# Designing a minibinder for a Gallaecimonas DnaJ domain protein

The target is a heat shock protein DnaJ domain-containing protein from Gallaecimonas.

Target sequence: MENPLNGAILAQLAEHPQGLSEYALLQALAGHPFLQALDQGGDLGLFRRHFALMNGLYQLRQRLAADGWWLAISALNIQLQSAQPTDASLTSHDPLGAYYLDWQELDNTDAEAVETLLHGFWRRFAGEERAQARQDALSQLGLAPDADWRMIKSRFRALAARHHPDKGGDSQQFIRIRQAYECLATSRNRGT

Starting binder: MKSEEEKLEEASKAYKRIIKIFKNLFKKEEKKTSEDNSSLEYRMFVLAIKMKILDEELEKLKR

The two are predicted to dock like this:
Amino acid sequence: MENPLNGAILAQLAEHPQGLSEYALLQALAGHPFLQALDQGGDLGLFRRHFALMNGLYQLRQRLAADGWWLAISALNIQLQSAQPTDASLTSHDPLGAYYLDWQELDNTDAEAVETLLHGFWRRFAGEERAQARQDALSQLGLAPDADWRMIKSRFRALAARHHPDKGGDSQQFIRIRQAYECLATSRNRGT
Amino acid sequence: MKSEEEKLEEASKAYKRIIKIFKNLFKKEEKKTSEDNSSLEYRMFVLAIKMKILDEELEKLKR
């Protein structure tokens, strides 16, 4: 029931009264056997360690509130603060806390689920102009929105060969195909 | 107890705040190539997870 990390988490928060980022806290605890047992590499291993850390933080928030301490958990900073007014209406629903306190959410997440989450999130939060330009370029190549780089290169080569002006192809279509490929190559090849 | 509409508004505000943080982190990633890439990638990874959680809560409240 109690998260094995909680003693180590508290020690880190006590040593850093100004707070720690989630990343700094995860790095400080990297040698902990509980985290090492969850690390099978890749994004799934990172997800599992992140989940275990957040589970511990939300367990501690509940326990420390009873003792008059407030554990501030924000997107980029985690800080233990001296007593603040705790109102039951303030804590009545916290979807992040509800998620991370449920160990079944960890057990139900496999590598494919993590990859789907990241892929979908990337597509959603690319700038709207960039997201639309990518979709337009993929559509111009006749590809699904989730096409990977190998699929993009393969389709471009096939379409370029078919529509090449030297072989009687439509030059306007060839230019559009090339522009779509250049759009995808420029925006993803360097930072993807 | 908060109403369903108040829960939806709170989740929507948290979602918008996380989107703004993510967009700022993404822009920093594009402009630099520092040894801090592991920290930035981790922060983007975590924000993606939190956005998924909040998005599912928003969809549940809209039903």

All structures and outcomes described here are model predictions, and none has been checked by experiment.

## F45Y/L47K

What happens when binder Phe45, which lies against target Asp43, Leu46, Phe47, Val114 and Leu118, becomes tyrosine, and Leu47, which grazes target Ala75, becomes lysine?

The variant underperforms the starting design in silico, so the start remains the incumbent. No reliable binding arrangement emerges. A hydroxyl may be hard to bury in this mostly nonpolar pocket, though the new charge could also be responsible.

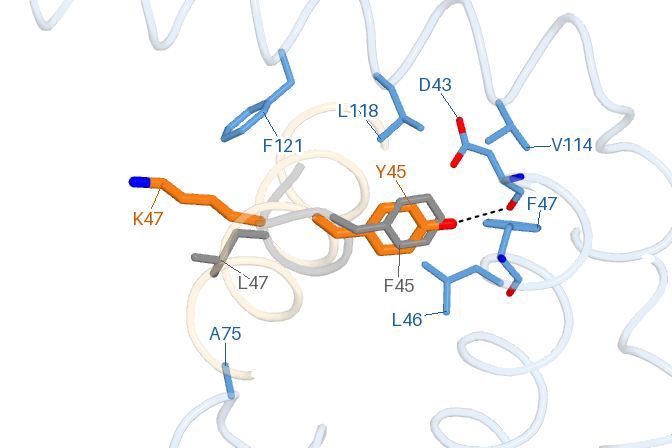
F45Y/L47K near target Leu46, Phe47, Ala75 and Leu118, with old side chains gray, new ones orange and target residues blue. Throughout, dashed lines are the polar contacts of just the one model drawn; the text goes by what most predictions agree on, which may be fewer bonds.

## K2Q/A48P

Binder Lys2 rests on target His93, and Ala48 on target Phe121. How do glutamine and proline fare in their places?

The predicted effect is strongly positive, and this variant becomes the incumbent. Gln2 touches target Ser92 and His93, hydrogen bonding to the latter's backbone, while Pro48 stays on Phe121. Binder Lys23 gains a salt bridge to target Glu129, and binder Tyr42 a hydrogen bond to target Glu22. Proline usually strains a helix, so its share of the gain is unclear.

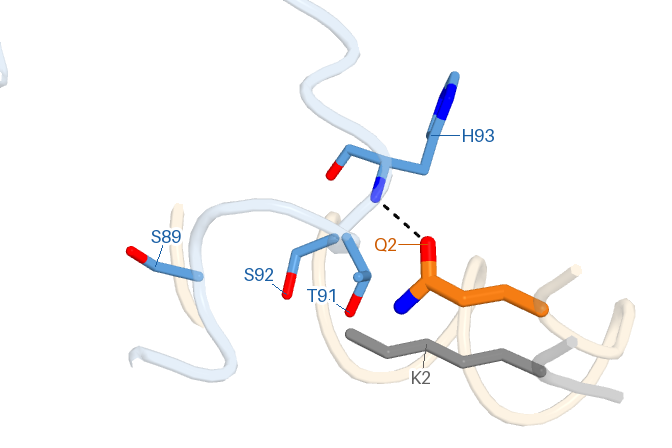
K2Q beside target Ser89, Thr91, Ser92 and His93.

## Q2K/F26H

What if binder Gln2, on target Ser92 and His93, reverts to lysine while Phe26, on target Trp122 and Phe125, becomes histidine?

The pair is computed to be unfavorable and is dropped. Neither new residue keeps a steady hold on the target. Losing the backbone hydrogen bond, weakening the aromatic packing, or both could account for the decline.

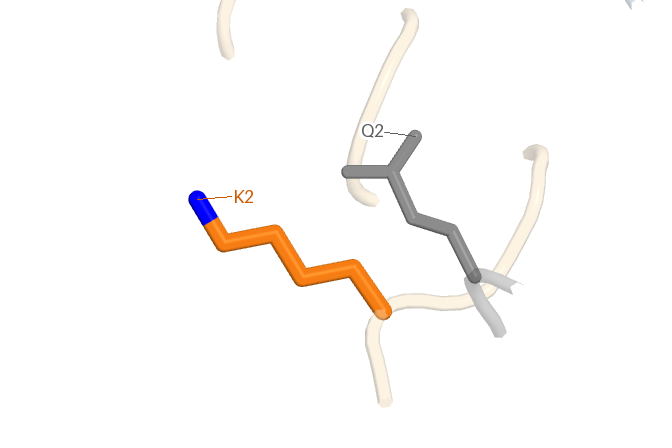
Q2K, with the old binder laid onto the new pose and no target residue close enough to draw.

## D36I/K50T

Binder Asp36 only brushes target Tyr23, while Lys50 forms a salt bridge with target Glu22 and leans on Leu96. What do isoleucine and threonine do here?

This variant underperforms badly in silico and is discarded. The model cannot place it with confidence. Threonine has neither lysine's reach nor its charge, making the loss of the Glu22 pairing the likelier cause.

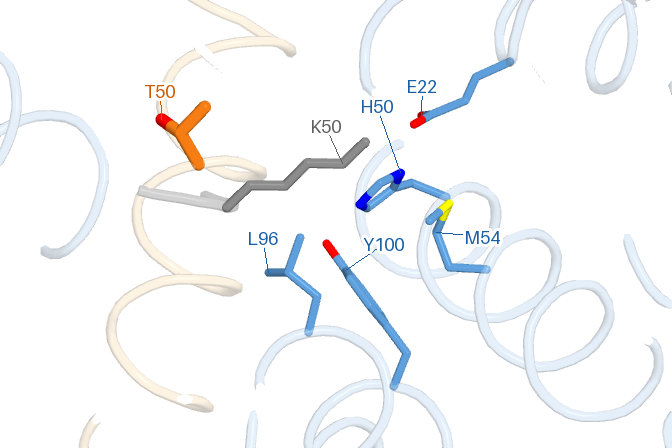
K50T near target Glu22, His50, Leu96 and Tyr100, with the variant laid onto the earlier design's pose.

## Y42L/E57M

Binder Tyr42 hydrogen bonds to target Glu22 and His50 and nestles against Tyr23, Leu26 and Leu46, while binder Glu57 touches target Pro95. How do leucine and methionine compare?

The predicted effect is strongly negative, leaving the incumbent in place. Again there is no dependable pose. Leucine offers neither a broad ring nor a hydroxyl, which probably matters at this partly polar site, although the mutation at 57 may contribute.

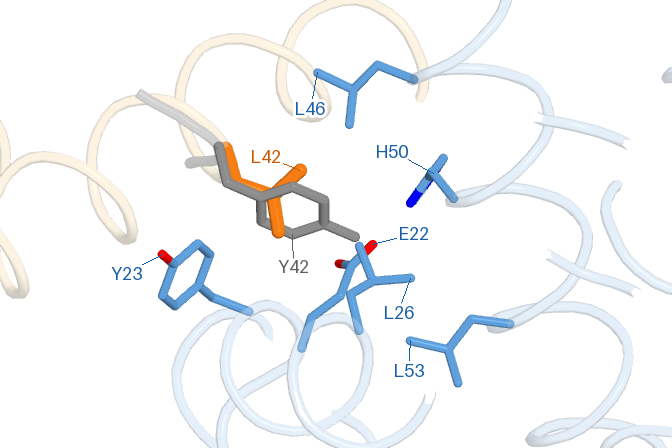
Y42L among target Glu22, Tyr23, Leu26, Leu46 and His50.

## V46S/E57I

What follows when binder Val46, which sits on target His50, becomes serine and Glu57, on target Pro95, becomes isoleucine?

The combination is computed to be highly unfavorable and is rejected. Ile57 still meets Pro95, but Ser46 only skims target Glu22 and His50. The binder shifts, and its Lys23 loses the salt bridge to target Glu129. Serine may be too small to fill the space against His50.

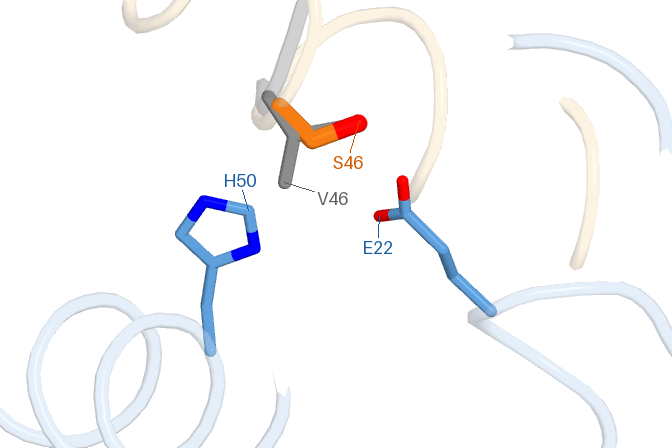
V46S beside target Glu22 and His50.

## F45V/D55L

Binder Phe45 fills the target pocket running from Asp43, Leu46 and Phe47 to Val114 and Leu118, and binder Asp55 lightly touches target Arg124. What is the effect of valine and leucine?

The variant falls far short of the incumbent in silico. Val45 keeps Asp43, Leu46 and Phe47 but cannot reach Val114 or Leu118, and Leu55 has no lasting partner. The pose moves, taking binder Phe22 off target Phe121 and Trp122. An underfilled pocket is a plausible explanation.

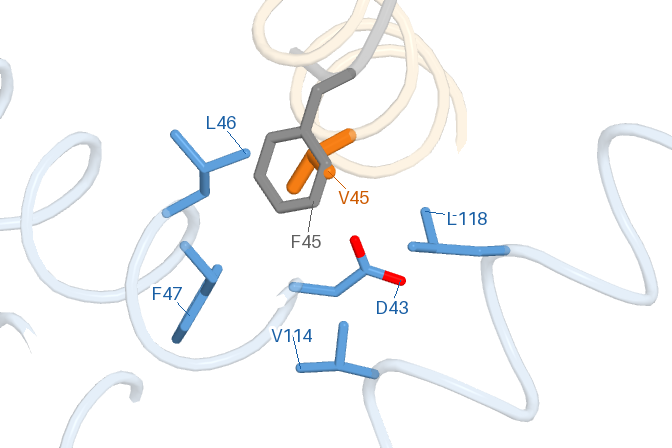
F45V with target Asp43, Leu46, Phe47, Val114 and Leu118.

## K23L/N37V

Binder Lys23 lies on target Phe125 and pairs with Glu129, whereas binder Asn37 has no steady contact. How does the design respond to leucine and valine?

The predicted effect is positive, making this the new incumbent. Leu23 keeps Phe125 without the salt bridge, and Val37 remains off the interface. The binder repositions: its Leu8 meets target Pro95 and its Tyr15 meets target Ala75 and Leu96, while its Phe22 leaves target Phe121 and Trp122. The new nonpolar packing may outweigh what is lost.

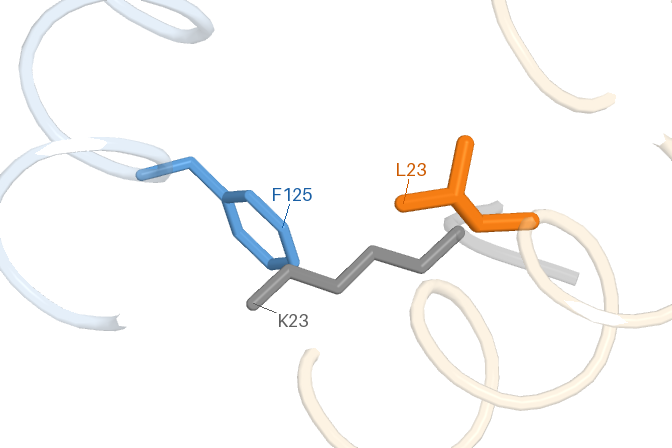
K23L beside target Phe125, with the old binder laid onto the new pose.

## K16H/S38W/M51Y

Binder Lys16 touches target Phe125 and forms a salt bridge with Glu128, while binder Ser38 and Met51 rest on target Tyr23 and Phe121, respectively. What if they become histidine, tryptophan and tyrosine?

This variant underperforms in silico and is not kept. Each keeps its partners, but His16 offers Glu128 a hydrogen bond in place of the salt bridge, and binder Tyr15 loses target Leu96. The larger rings find no new partners to offset these likely costs.

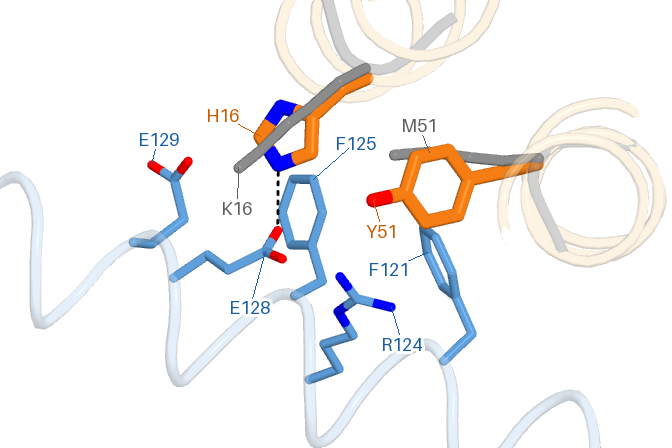
K16H and M51Y near target Phe121, Phe125 and Glu128.

## K50R/E57A

Binder Lys50 now pairs with target Glu22 and lies along Met54, Leu96 and Tyr100, while binder Glu57 hydrogen bonds to target His93 and touches Pro95. How do arginine and alanine perform?

They are computed to be strongly unfavorable, so the incumbent stands. Arg50 retains the salt bridge and Leu96 but loses Met54 and Tyr100, and Ala57 keeps only Pro95. Positive charge alone may not be enough at 50, though losing the His93 bond could matter as much.

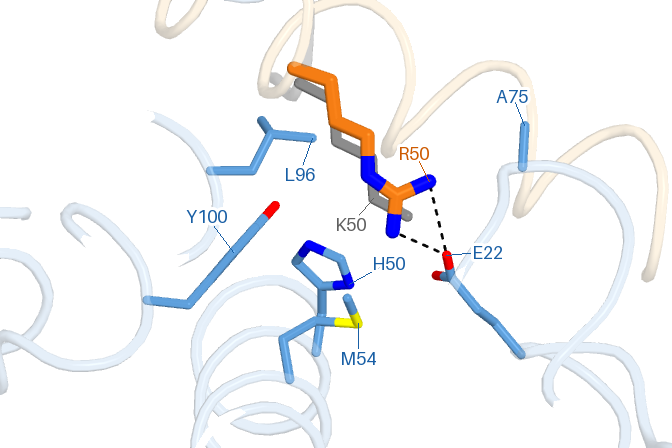
K50R among target Glu22, Met54, Leu96 and Tyr100.

## I49M/M51A

What comes of placing methionine at binder Ile49, against target Phe47 and Leu117, and alanine at binder Met51, against target Phe121?

The predicted effect is roughly neutral, and the incumbent stays. Met49 keeps both partners, while Ala51 hardly reaches Phe121. This suggests that 49 accepts another sizable nonpolar residue and that bulk at 51 contributes little.

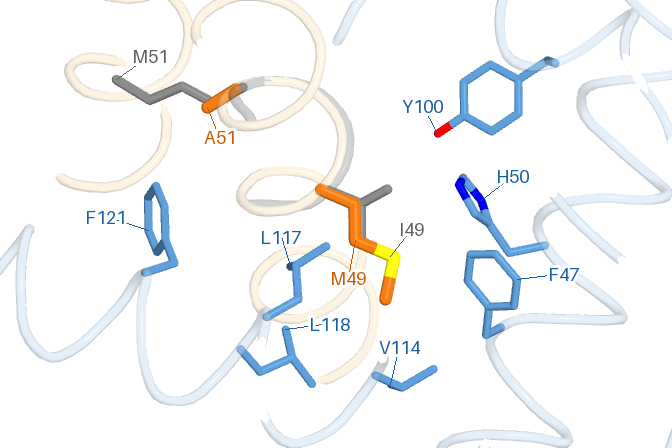
I49M/M51A near target Phe47, Leu117 and Phe121.

## K20H/D55L

Binder Lys20 forms a salt bridge with target Glu129, and binder Asp55 grazes target Arg124. What changes with histidine and leucine?

The variant underperforms the incumbent in silico and is set aside. His20 lies against target Phe125 and Glu129 without a salt bridge, Leu55 has no stable contact, and binder Tyr15 loses target Leu96. Giving up charges that complement the nearby target residues is a likely cost.

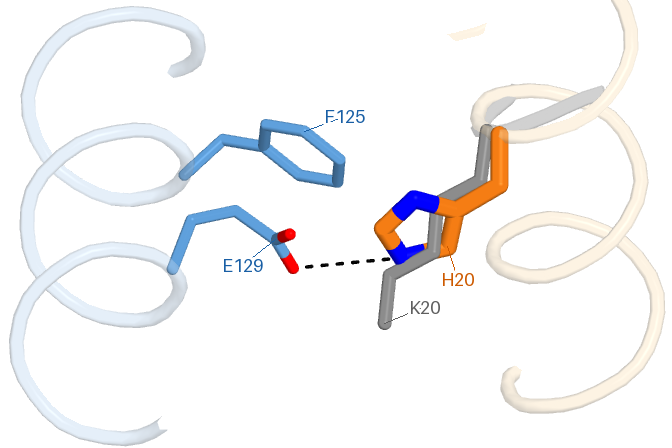
K20H beside target Phe125 and Glu129.

## L8F/L47A

Binder Leu8 touches target Pro95, and binder Leu47 just reaches target Ala75. How does the design fare with phenylalanine and alanine, respectively?

The predicted effect is sharply negative, and neither mutation is retained. Phe8 adds target His93, but Ala47 loses touch with the target. Binder Tyr15 and Phe22 also come away from target Leu96 and Leu76, respectively. Leu47 may support the surrounding packing, or the larger ring may disturb it.

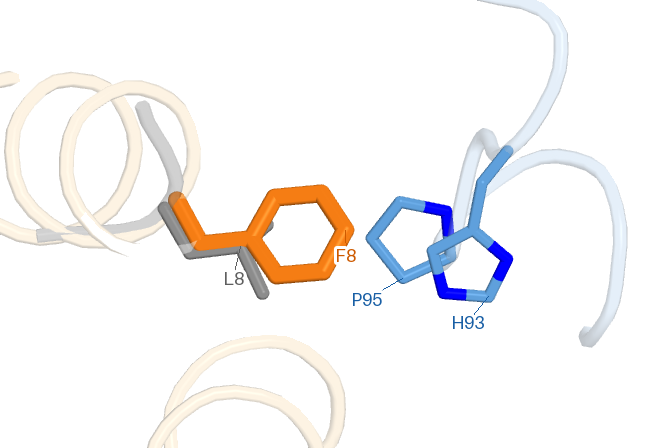
L8F beside target His93 and Pro95.

## S38K/S39E

Binder Ser38 and Ser39 both touch target Tyr23. What happens when they become lysine and glutamate?

The variant outperforms the incumbent in silico and replaces it. Both residues stay on Tyr23, Glu39 adds a hydrogen bond to target Ser21, and binder Ile18 gains target Leu76. Glutamate's longer reach probably helps, and both new residues favor helices more than serine does.

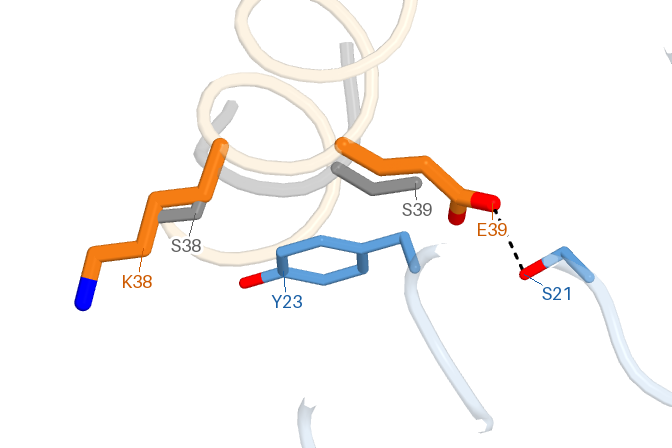
S38K/S39E beside target Ser21 and Tyr23.

## I18T/K38F

What if threonine replaces binder Ile18, on target Leu76, and phenylalanine replaces binder Lys38, on target Tyr23?

The computed outcome is essentially unchanged, so the incumbent is retained. Thr18 touches target Ala75 instead, and Phe38 stays on Tyr23. An aromatic partner for that tyrosine seems to offer no clear advantage over lysine.

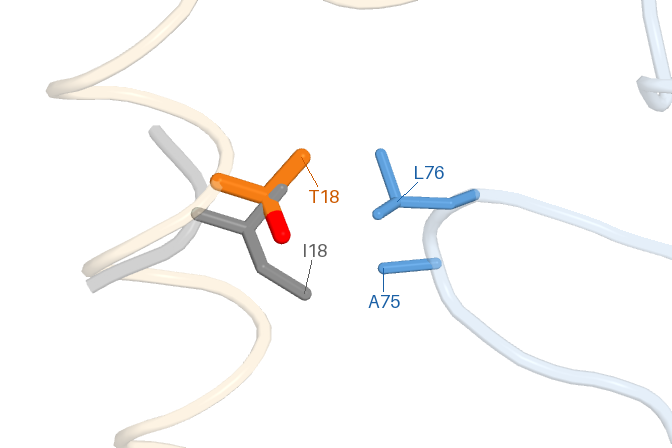
I18T near target Ala75 and Leu76.

## K38H/I53V

Binder Lys38 rests on target Tyr23, and binder Ile53 sits among target Pro95, Leu96, Tyr99 and Tyr100. How do histidine and valine compare?

The variant performs about as well in silico and is not adopted. His38 keeps Tyr23, while the shorter Val53 loses Tyr100. Binder Lys50 picks up that tyrosine and binder Ile49 gains target Tyr99, which may compensate.

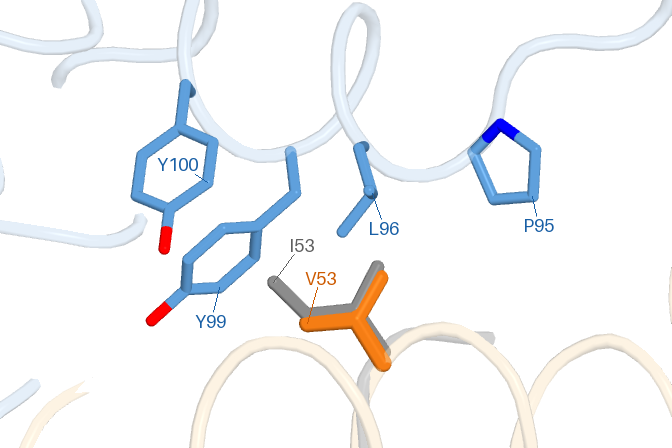
I53V among target Pro95, Leu96, Tyr99 and Tyr100.

## V46L/I49T/M51F

Binder Val46 contacts target His50, binder Ile49 contacts target Phe47 and Leu117, and binder Met51 contacts target Phe121. What do leucine, threonine and phenylalanine bring?

The set is computed to be very unfavorable and is dropped. Leu46 and Phe51 keep their partners, while Thr49 trades target Phe47 for Tyr99. Binder Ile53 loses target Tyr100, and binder Lys16 loses target Phe125. A small polar residue may suit 49 poorly, but crowding at 46 or 51 is also possible.

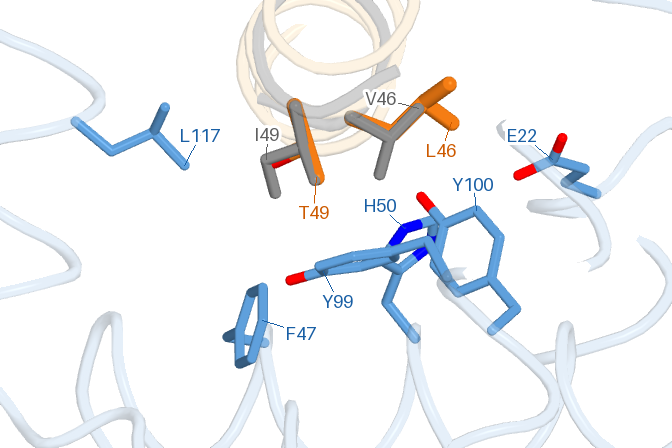
V46L and I49T near target Phe47, His50, Tyr99 and Leu117.

## S34K/V46T/K52H

Binder Ser34 has no steady contact, Val46 sits on target His50, and binder Lys52 lies on target Leu117. What results from lysine, threonine and histidine?

The predicted effect is positive, and the variant takes over as incumbent. Lys34 stays off the interface, while Thr46 and His52 keep the same partners. Binder Lys50 gains target Tyr100, and binder Ile49 loses target Leu117. Threonine preserves valine's branched shape and may suit the polar histidine, but the contacts do not clearly explain the gain.

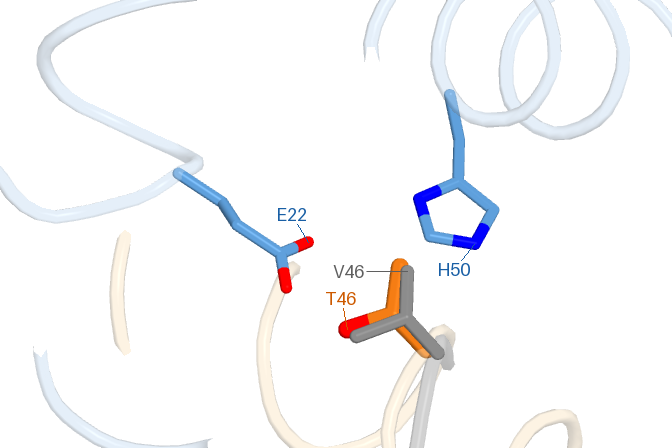
V46T beside target Glu22 and His50.

## The resulting design

The best design overall carries K2Q/K23L/S34K/N37V/S38K/S39E/V46T/A48P/K52H. It far outperforms the start in silico, and its interface is predicted with confidence.

Final binder: MQSEEEKLEEASKAYKRIIKIFLNLFKKEEKKTKEDVKELEYRMFTLPIKMHILDEELEKLKR

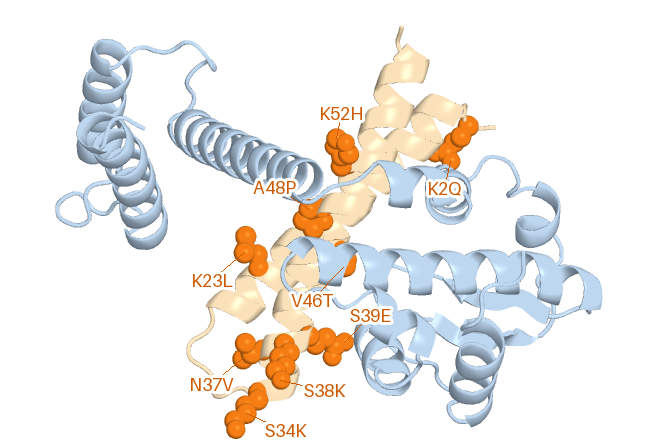
The final complex, with the target pale blue, the binder pale orange and side chains that differ from the start shown as orange spheres.

## What this target wants from a binder

Because mutations were made in groups, preferences at single positions are inferences. The predictions favor a binder whose second helix carries the core of the interface. They favor phenylalanine at 45 to span the target pocket from Leu46 and Phe47 to Val114 and Leu118, tyrosine at 42 to bond with target Glu22 and His50, and lysine at 50 to pair with Glu22 while lying along target Met54, Leu96 and Tyr100.

Around that core, they favor a small branched residue at binder position 46, leucine at 47, and nonpolar side chains at 49 and 53. Glutamate suits 39, near target Ser21, and 57, near target Pro95, while 38 accepts several side chains. The top designs all keep Gln2 and Pro48, which arrived together. On the binder's first helix, the predictions favor leucine at 23 against target Phe125, and lysines at 16 and 20 facing target Glu128 and Glu129.

The changes to avoid are those found only in variants predicted to do worse: replacing binder Tyr42, Phe45, Leu47, Lys50 or Glu57, swapping Lys16 or Lys20 for histidine, and placing serine or leucine at 46, threonine at 49, an aromatic ring at 8 or 51, or leucine at 55.